# Side-chain fit on a helical face of a bAvd-like protein

A surface that mixes hydrocarbon with charge asks two things of a binder: it must cover the nonpolar side chains closely, and it must leave the charged ones with water or a partner. The target here, a bAvd-like domain-containing protein from the Parcubacteria group, presented such a surface, with leucine, isoleucine, methionine and tryptophan lying among lysines and arginines on its helices. All structures and binding effects described below were computed, and none was measured.

Target sequence: MYDLLKDVHVARRTFAKTEKYALGEKLENALLDVLLSILEAGRERHEWKVAAIEAALRNLEKARILIRLAWDTQQIHERRMSEWQAAGDKIGRMLGGWRKAS

Starting minibinder, 68 residues: SEEEFDELFEKATIYGVILLLLLFKKAEKEESEEGEEGEEIEEIEEAIEEAAEEIDELEEEIEELIEE

The two are predicted to dock like this:
């Protein structure tokens, strides 16, 4: 019984560490994908430009989901989530305006 | 004028991604318990503010072009 409680505590701590590491990696990858899509949109003309902007918006959506997940799983505090969400909002407004202007 | 919009949107969006990456890096440094990270965190915070200011400036330039 006592050893079982210790095993649960160790597993919980290891699980949280693993989730935090994987979540951070996935968030970073999503942001890099947004960046790559933005660069592609700057190179492309007309129909391909809109597609690249839409890909950037999809990758931004993934990042915003990951930010929300980090908050829901208590990996980040509310203040940090608010800051990250605000930055995502700026990116989204610019991408939306860019798509409309294209 | 279309090239001007394209250039401004590209720059603003790139700075937005940089801003979010900087916020992520700040979180990583804050979670580290490796002693004297206050100086690195301050540098990251200043870079975050600079990126936010650049985005605001670019947004204003875009709005001015739209009004034309």
């Amino acid at each position: 019984m006592y050893d079982l409680l210790k095993d649960v505590h160790v597993a919980r701590r290891t699980f949280a560490k693993t989730e935090k590491y994987a979540l951070g990696e996935k968030l970073e990858n999503a942001l890099l994908d947004v960046l790559l899509s933005i660069l592609e949109a700057g190179r492309e003309r007309h129909e391909w430009k809109v597609a690249a902007i839409e890909a950037a918006l999809r990758n931004l959506e993934k990042a915003r989901i990951l930010i929300r997940l980090a908050w829901d799983t208590q990996q980040i505090h509310e203040r940090r989530m608010s800051e990250w969400q605000a930055a995502g909002d700026k990116i989204g407004r610019m991408l939306g305006g860019w798509r409309k202007a294209s | 004028s279309e090239e001007e919009f394209d250039e401004l949107f590209e720059k603003a969006t790139i700075y937005g991604v940089i801003l979010l990456l900087l916020l992520f890096k700040k979180a990583e440094k804050e979670e580290s318990e490796e002693g004297e990270e206050g100086e690195e965190i301050e540098e990251i915070e200043e870079a975050i503010e600079e990126a936010a200011e650049e985005i605001d400036e670019l947004e204003e330039e875009i709005e001015e072009l739209i009004e034309e």

The binder's first helix supplied most of the packing, while its second added salt bridges to target K90 and R93. Each mutant was made from, and compared with, the best design so far, called the working design.

## 1. L20Y

L20Y lowered the predicted affinity. Binder L20, in the first helix, had sat among target L31, I67, W84 and A87. The mutant could not be placed reliably, but this largely nonpolar pocket may have been a poor home for a hydroxyl group.

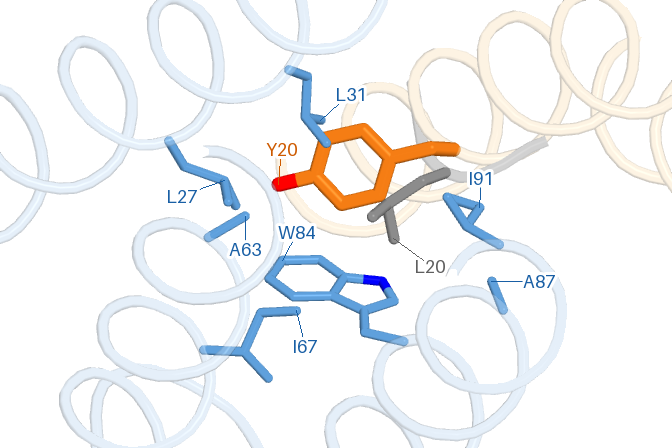
L20Y overlaid on the earlier pose near target L31, I67 and W84, with the old side chain gray, the new one orange and target residues blue. Each close-up shows one of several predicted models, with close polar atoms joined by dashes; the text counts only contacts that most of the models share.

## 2. L20M/E31F/E59V

Predicted affinity was lower for L20M/E31F/E59V, whose binding geometry was uncertain. Besides altering the pocket leucine, it removed the carboxylates that paired binder E31 with target K20 and R80, and binder E59 with R93. Losing those salt bridges was a plausible cost, though no swap was isolated.

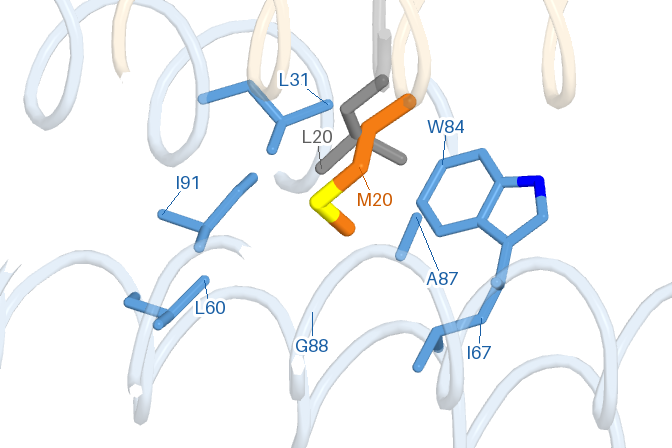
L20M beside target L31, I67, W84 and I91.

## 3. I62R

With I62R, predicted affinity fell. Binder I62, in the second helix, had only grazed target M94. A positive charge near target R93 might have been unfavorable, but no dependable model of the complex emerged to support this.

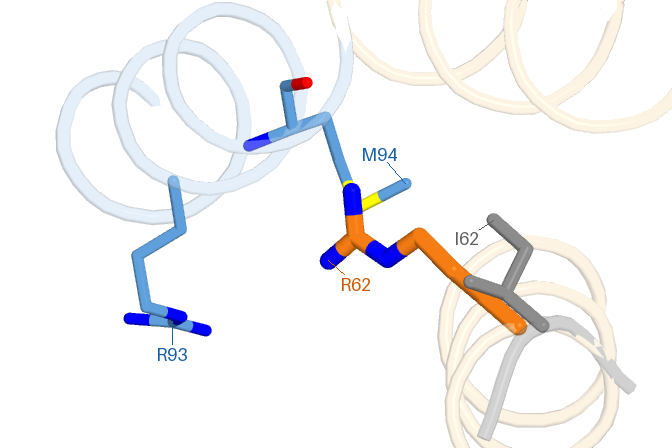
I62R superimposed on the earlier pose, near target R93 and M94.

## 4. A12L

A12L gave a lower predicted affinity. The methyl group of binder A12 had rested against target M94, perhaps with no room for a branched replacement. The mutant's placement was too uncertain to tell.

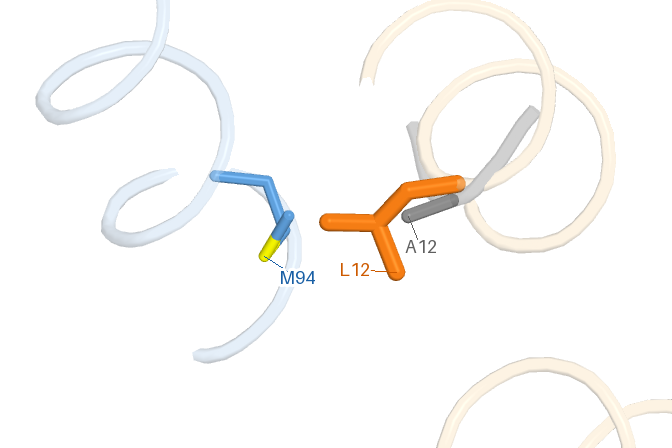
A12L superimposed on the earlier pose, next to target M94.

## 5. F9W

F9W left predicted affinity essentially unchanged. The larger ring kept target M94, G97 and W98 but lost A101, which binder F5 picked up. Binder L20 also gained I91 while L19 lost A87, suggesting that packing was merely redistributed. The swap was not kept.

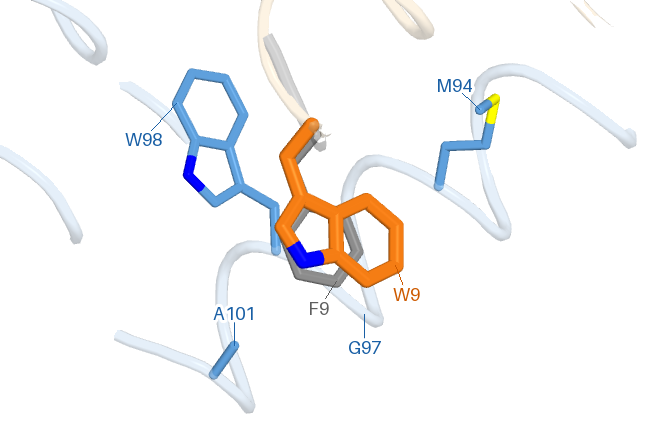
F9W against target M94, G97, W98 and A101.

## 6. F24L

Predicted affinity was much higher with F24L, which became the working design. Binder F24 had touched target G24, L27 and W84, and leucine kept only L27 and W84. The contacts alone did not explain the gain. Possibly the rigid ring had crowded the target helix, and a smaller side chain let the binder settle.

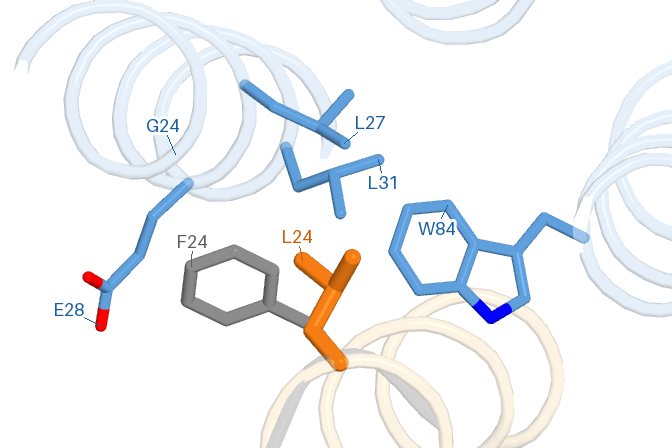
F24L among target G24, L27, L31 and W84.

## 7. L21F/L23F/A27I

L21F/L23F/A27I had lower predicted affinity. Binder F21 added target F15 to its L31 contact, but F23 only brushed E83 and W84, where leucine had packed, and I27 exchanged W84 for I76.

Although new contacts formed with target L4, D7 and L39, binder L24 lost W84 and E31 lost its salt bridge to R80. The combined bulk may have tilted the helix away from W84.

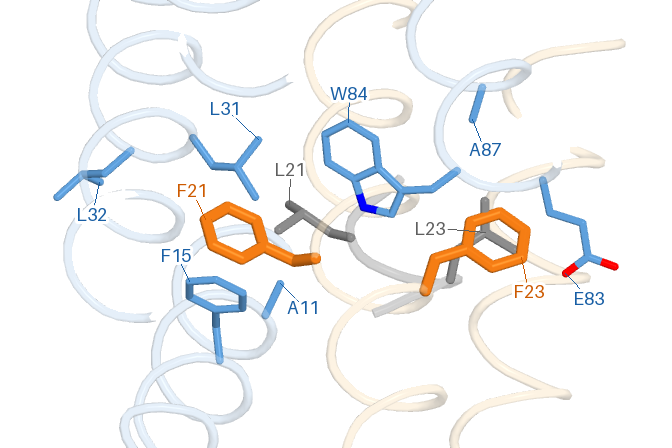
L21F and L23F with target F15, L31, E83 and W84.

## 8. F9H/L23F/A27M

For F9H/L23F/A27M, predicted affinity was far lower, and no reliable bound arrangement was found. Histidine put a more polar ring where binder F9 had covered target M94, G97 and W98, while the other swaps again enlarged side chains facing W84. Either change could have contributed.

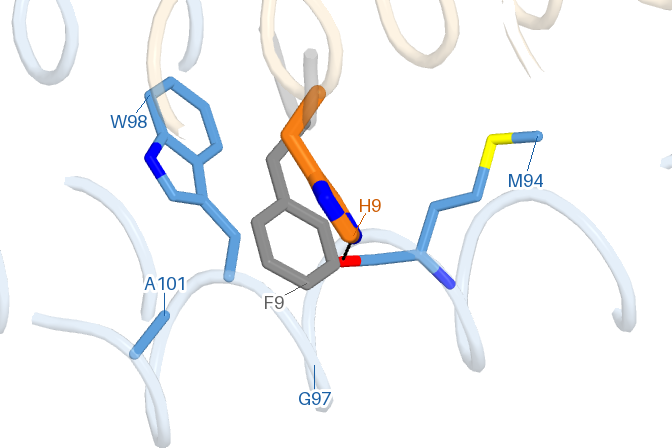
F9H near target M94, G97, W98 and A101.

## 9. F9Y

F9Y raised the predicted affinity and was carried forward. In the working design, binder F9 had packed against target M94, G97 and W98 without reaching A101. Tyrosine kept that packing and extended to A101, as did binder F5. No new hydrogen bond was evident, so the benefit may have come from fuller coverage.

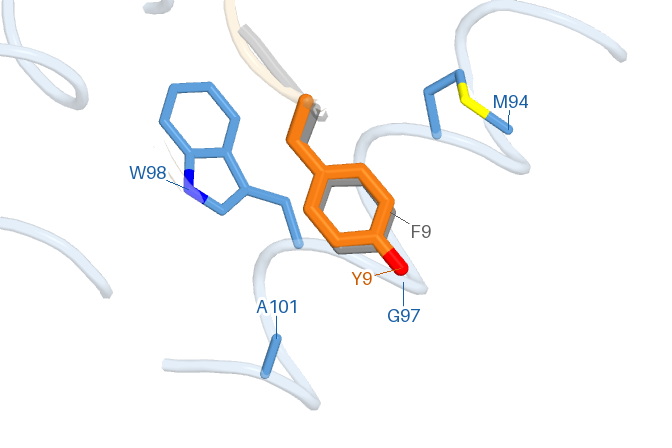
F9Y alongside target M94, G97, W98 and A101.

## 10. L20Y

On this updated background, L20Y made predicted affinity much lower. Tyrosine retained the leucine's contacts with target L31, W84, A87 and I91, added G88 and formed a hydrogen bond to the W84 backbone, while binder V17 lost V34. One inference was that the bond did not repay the cost of removing the hydroxyl from water.

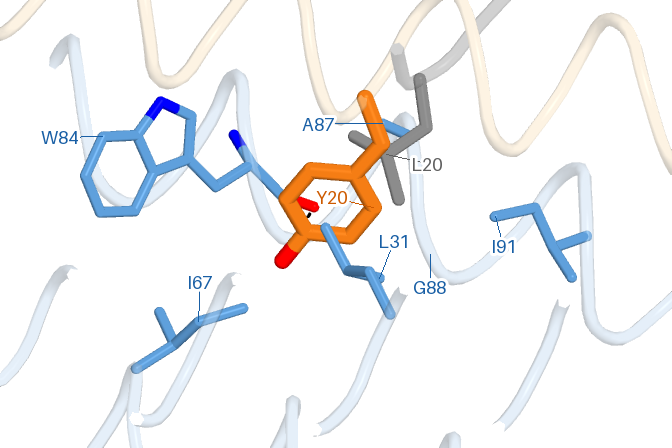
L20Y surrounded by target L31, W84, A87, G88 and I91.

## 11. E10F/L20F/I55F

Predicted affinity was higher for E10F/L20F/I55F, and all three swaps entered the working design. Binder E10 had packed only on target W98, whereas F10 also covered I38, L39 and G42. F20 kept the leucine's partners and added L27, I67 and G88. In the second helix, F55 lay against K90 and M94, where isoleucine had scarcely reached K90.

Elsewhere, binder L24 gained E28, while I14 lost L35 and V17 lost V34. Greater nonpolar burial probably helped, but no single swap could be credited. The accommodation of F20 did suggest that tyrosine's difficulty lay in its hydroxyl more than its ring.

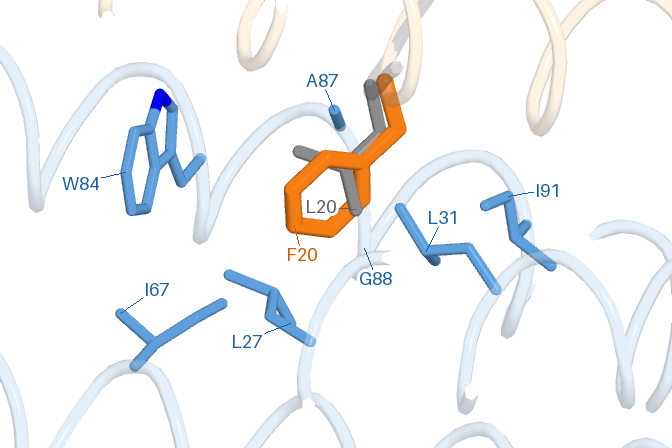
L20F within target L27, L31, I67, W84 and I91.

## 12. F5L

F5L made little difference to predicted affinity and was not adopted. Either side chain touched only target A101, so this end of the first helix appeared not to need a ring.

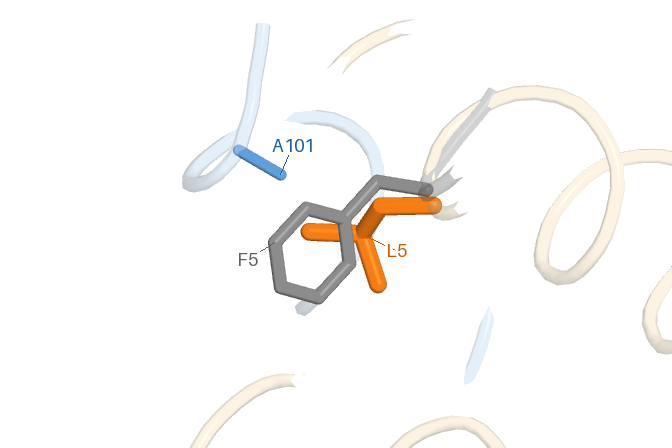
F5L beside target A101, with the old binder overlaid on the new pose.

## 13. T13A

Predicted affinity stayed about level with T13A. Alanine kept the contact with target I38 and gave up L95, implying that threonine's extra reach contributed little. The working design retained T13.

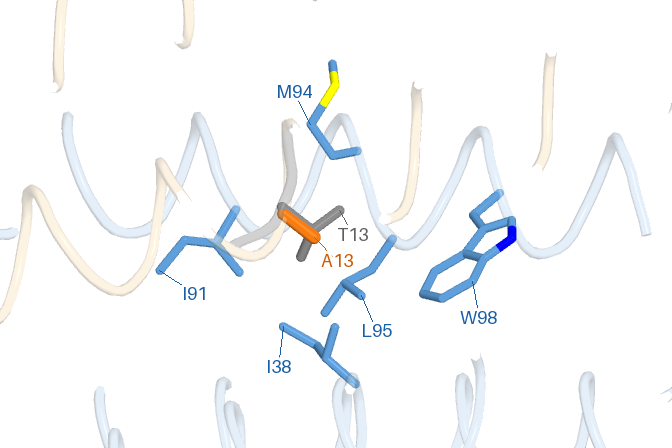
T13A near target I38, I91 and L95.

## 14. E31D

E31D barely altered predicted affinity and was not retained. The shorter acid preserved the salt bridges to target K20 and R80 and also packed against K20. Either length seemed able to deliver the charge.

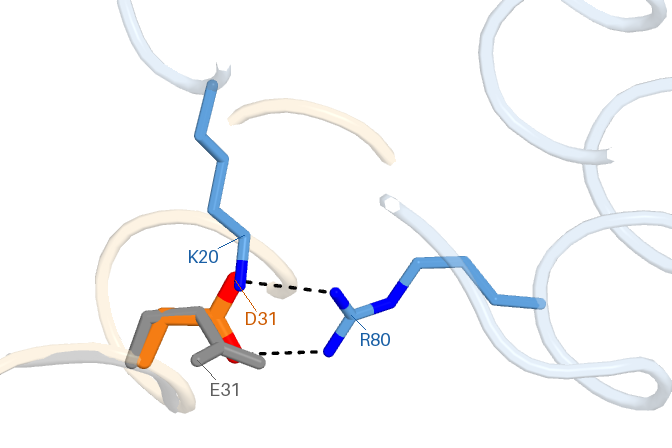
E31D with target K20 and R80.

## 15. E43I

With E43I, predicted affinity was effectively the same, and the working design stood. Neither side chain at this second-helix position made lasting contact with the target, consistent with the neutral result.

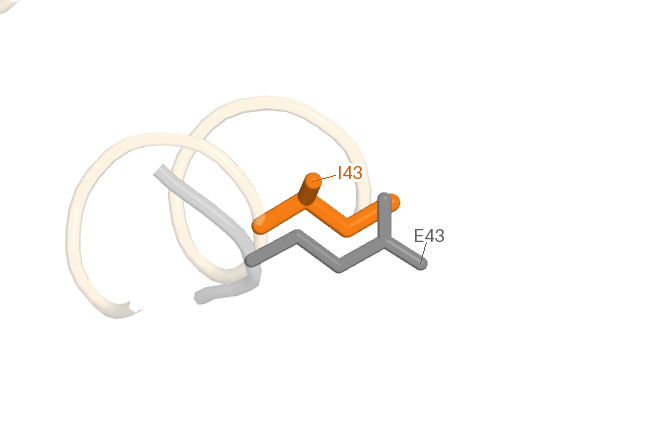
E43I, with no target residue close enough to be drawn.

## 16. T13A/E31D/E39K

T13A/E31D/E39K showed no appreciable change in predicted affinity and was set aside. Binder A13 and D31 behaved as they had separately, and position 39 stayed clear of the target with either charge. A new salt bridge from binder E33 to target K17 brought no evident benefit.

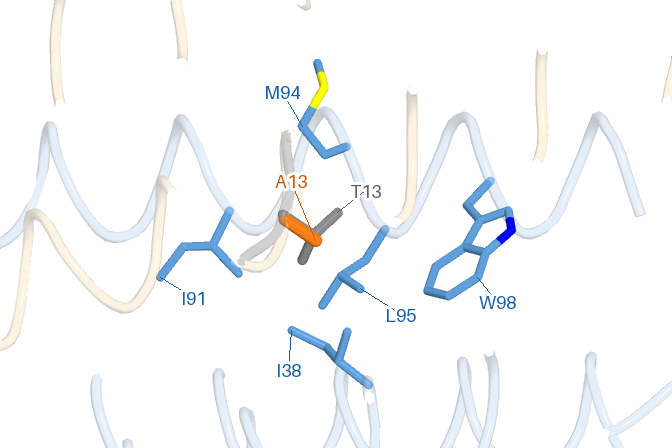
T13A in the combined mutant, near target I38, I91 and L95.

## What the predictions favored

The best design overall was mutant 11, carrying F9Y/E10F/L20F/F24L/I55F. Its interface was modelled with confidence, and its predicted affinity was much higher than that of the start.

Final sequence: SEEEFDELYFKATIYGVILFLLLLKKAEKEESEEGEEGEEIEEIEEAIEEAAEEFDELEEEIEELIEE

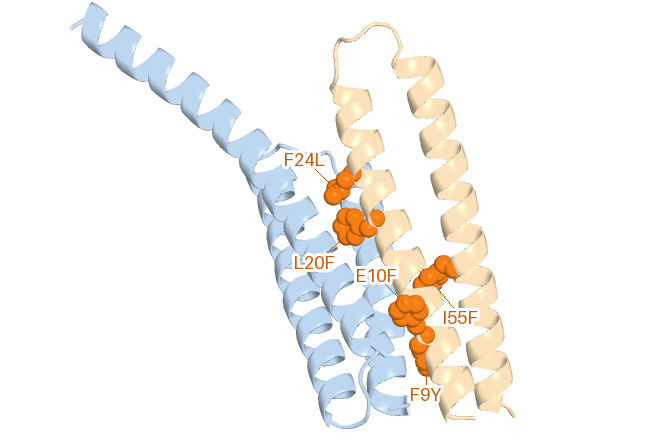
The whole final complex, with the target pale blue, the binder pale orange and side chains differing from the start as orange spheres.

The predictions favored nonpolar packing along the first helix, sized to each site. The clearest single-swap gains came from leucine at binder position 24, against target L27 and W84, and tyrosine at position 9, across M94 to A101. Phenylalanines were favored as a set: position 20 in the pocket around L31, I67 and W84, position 10 over I38, L39 and W98, and position 55 against K90 and M94.

Acids complemented the basic rim, pairing binder D6 with K49, E30 with R80, E31 with K20 and R80, D56 with K90 and E59 with R93, although their individual contributions were not established. Positions 5, 13 and 43 tolerated the swaps tried.

The predictions argued against tyrosine at binder position 20, phenylalanine at 24, leucine at 12 and arginine at 62. Less certainly, because these swaps came in combinations, they also disfavored histidine at 9, extra bulk at 23 and 27, and nonpolar replacements for the acids at 31 and 59.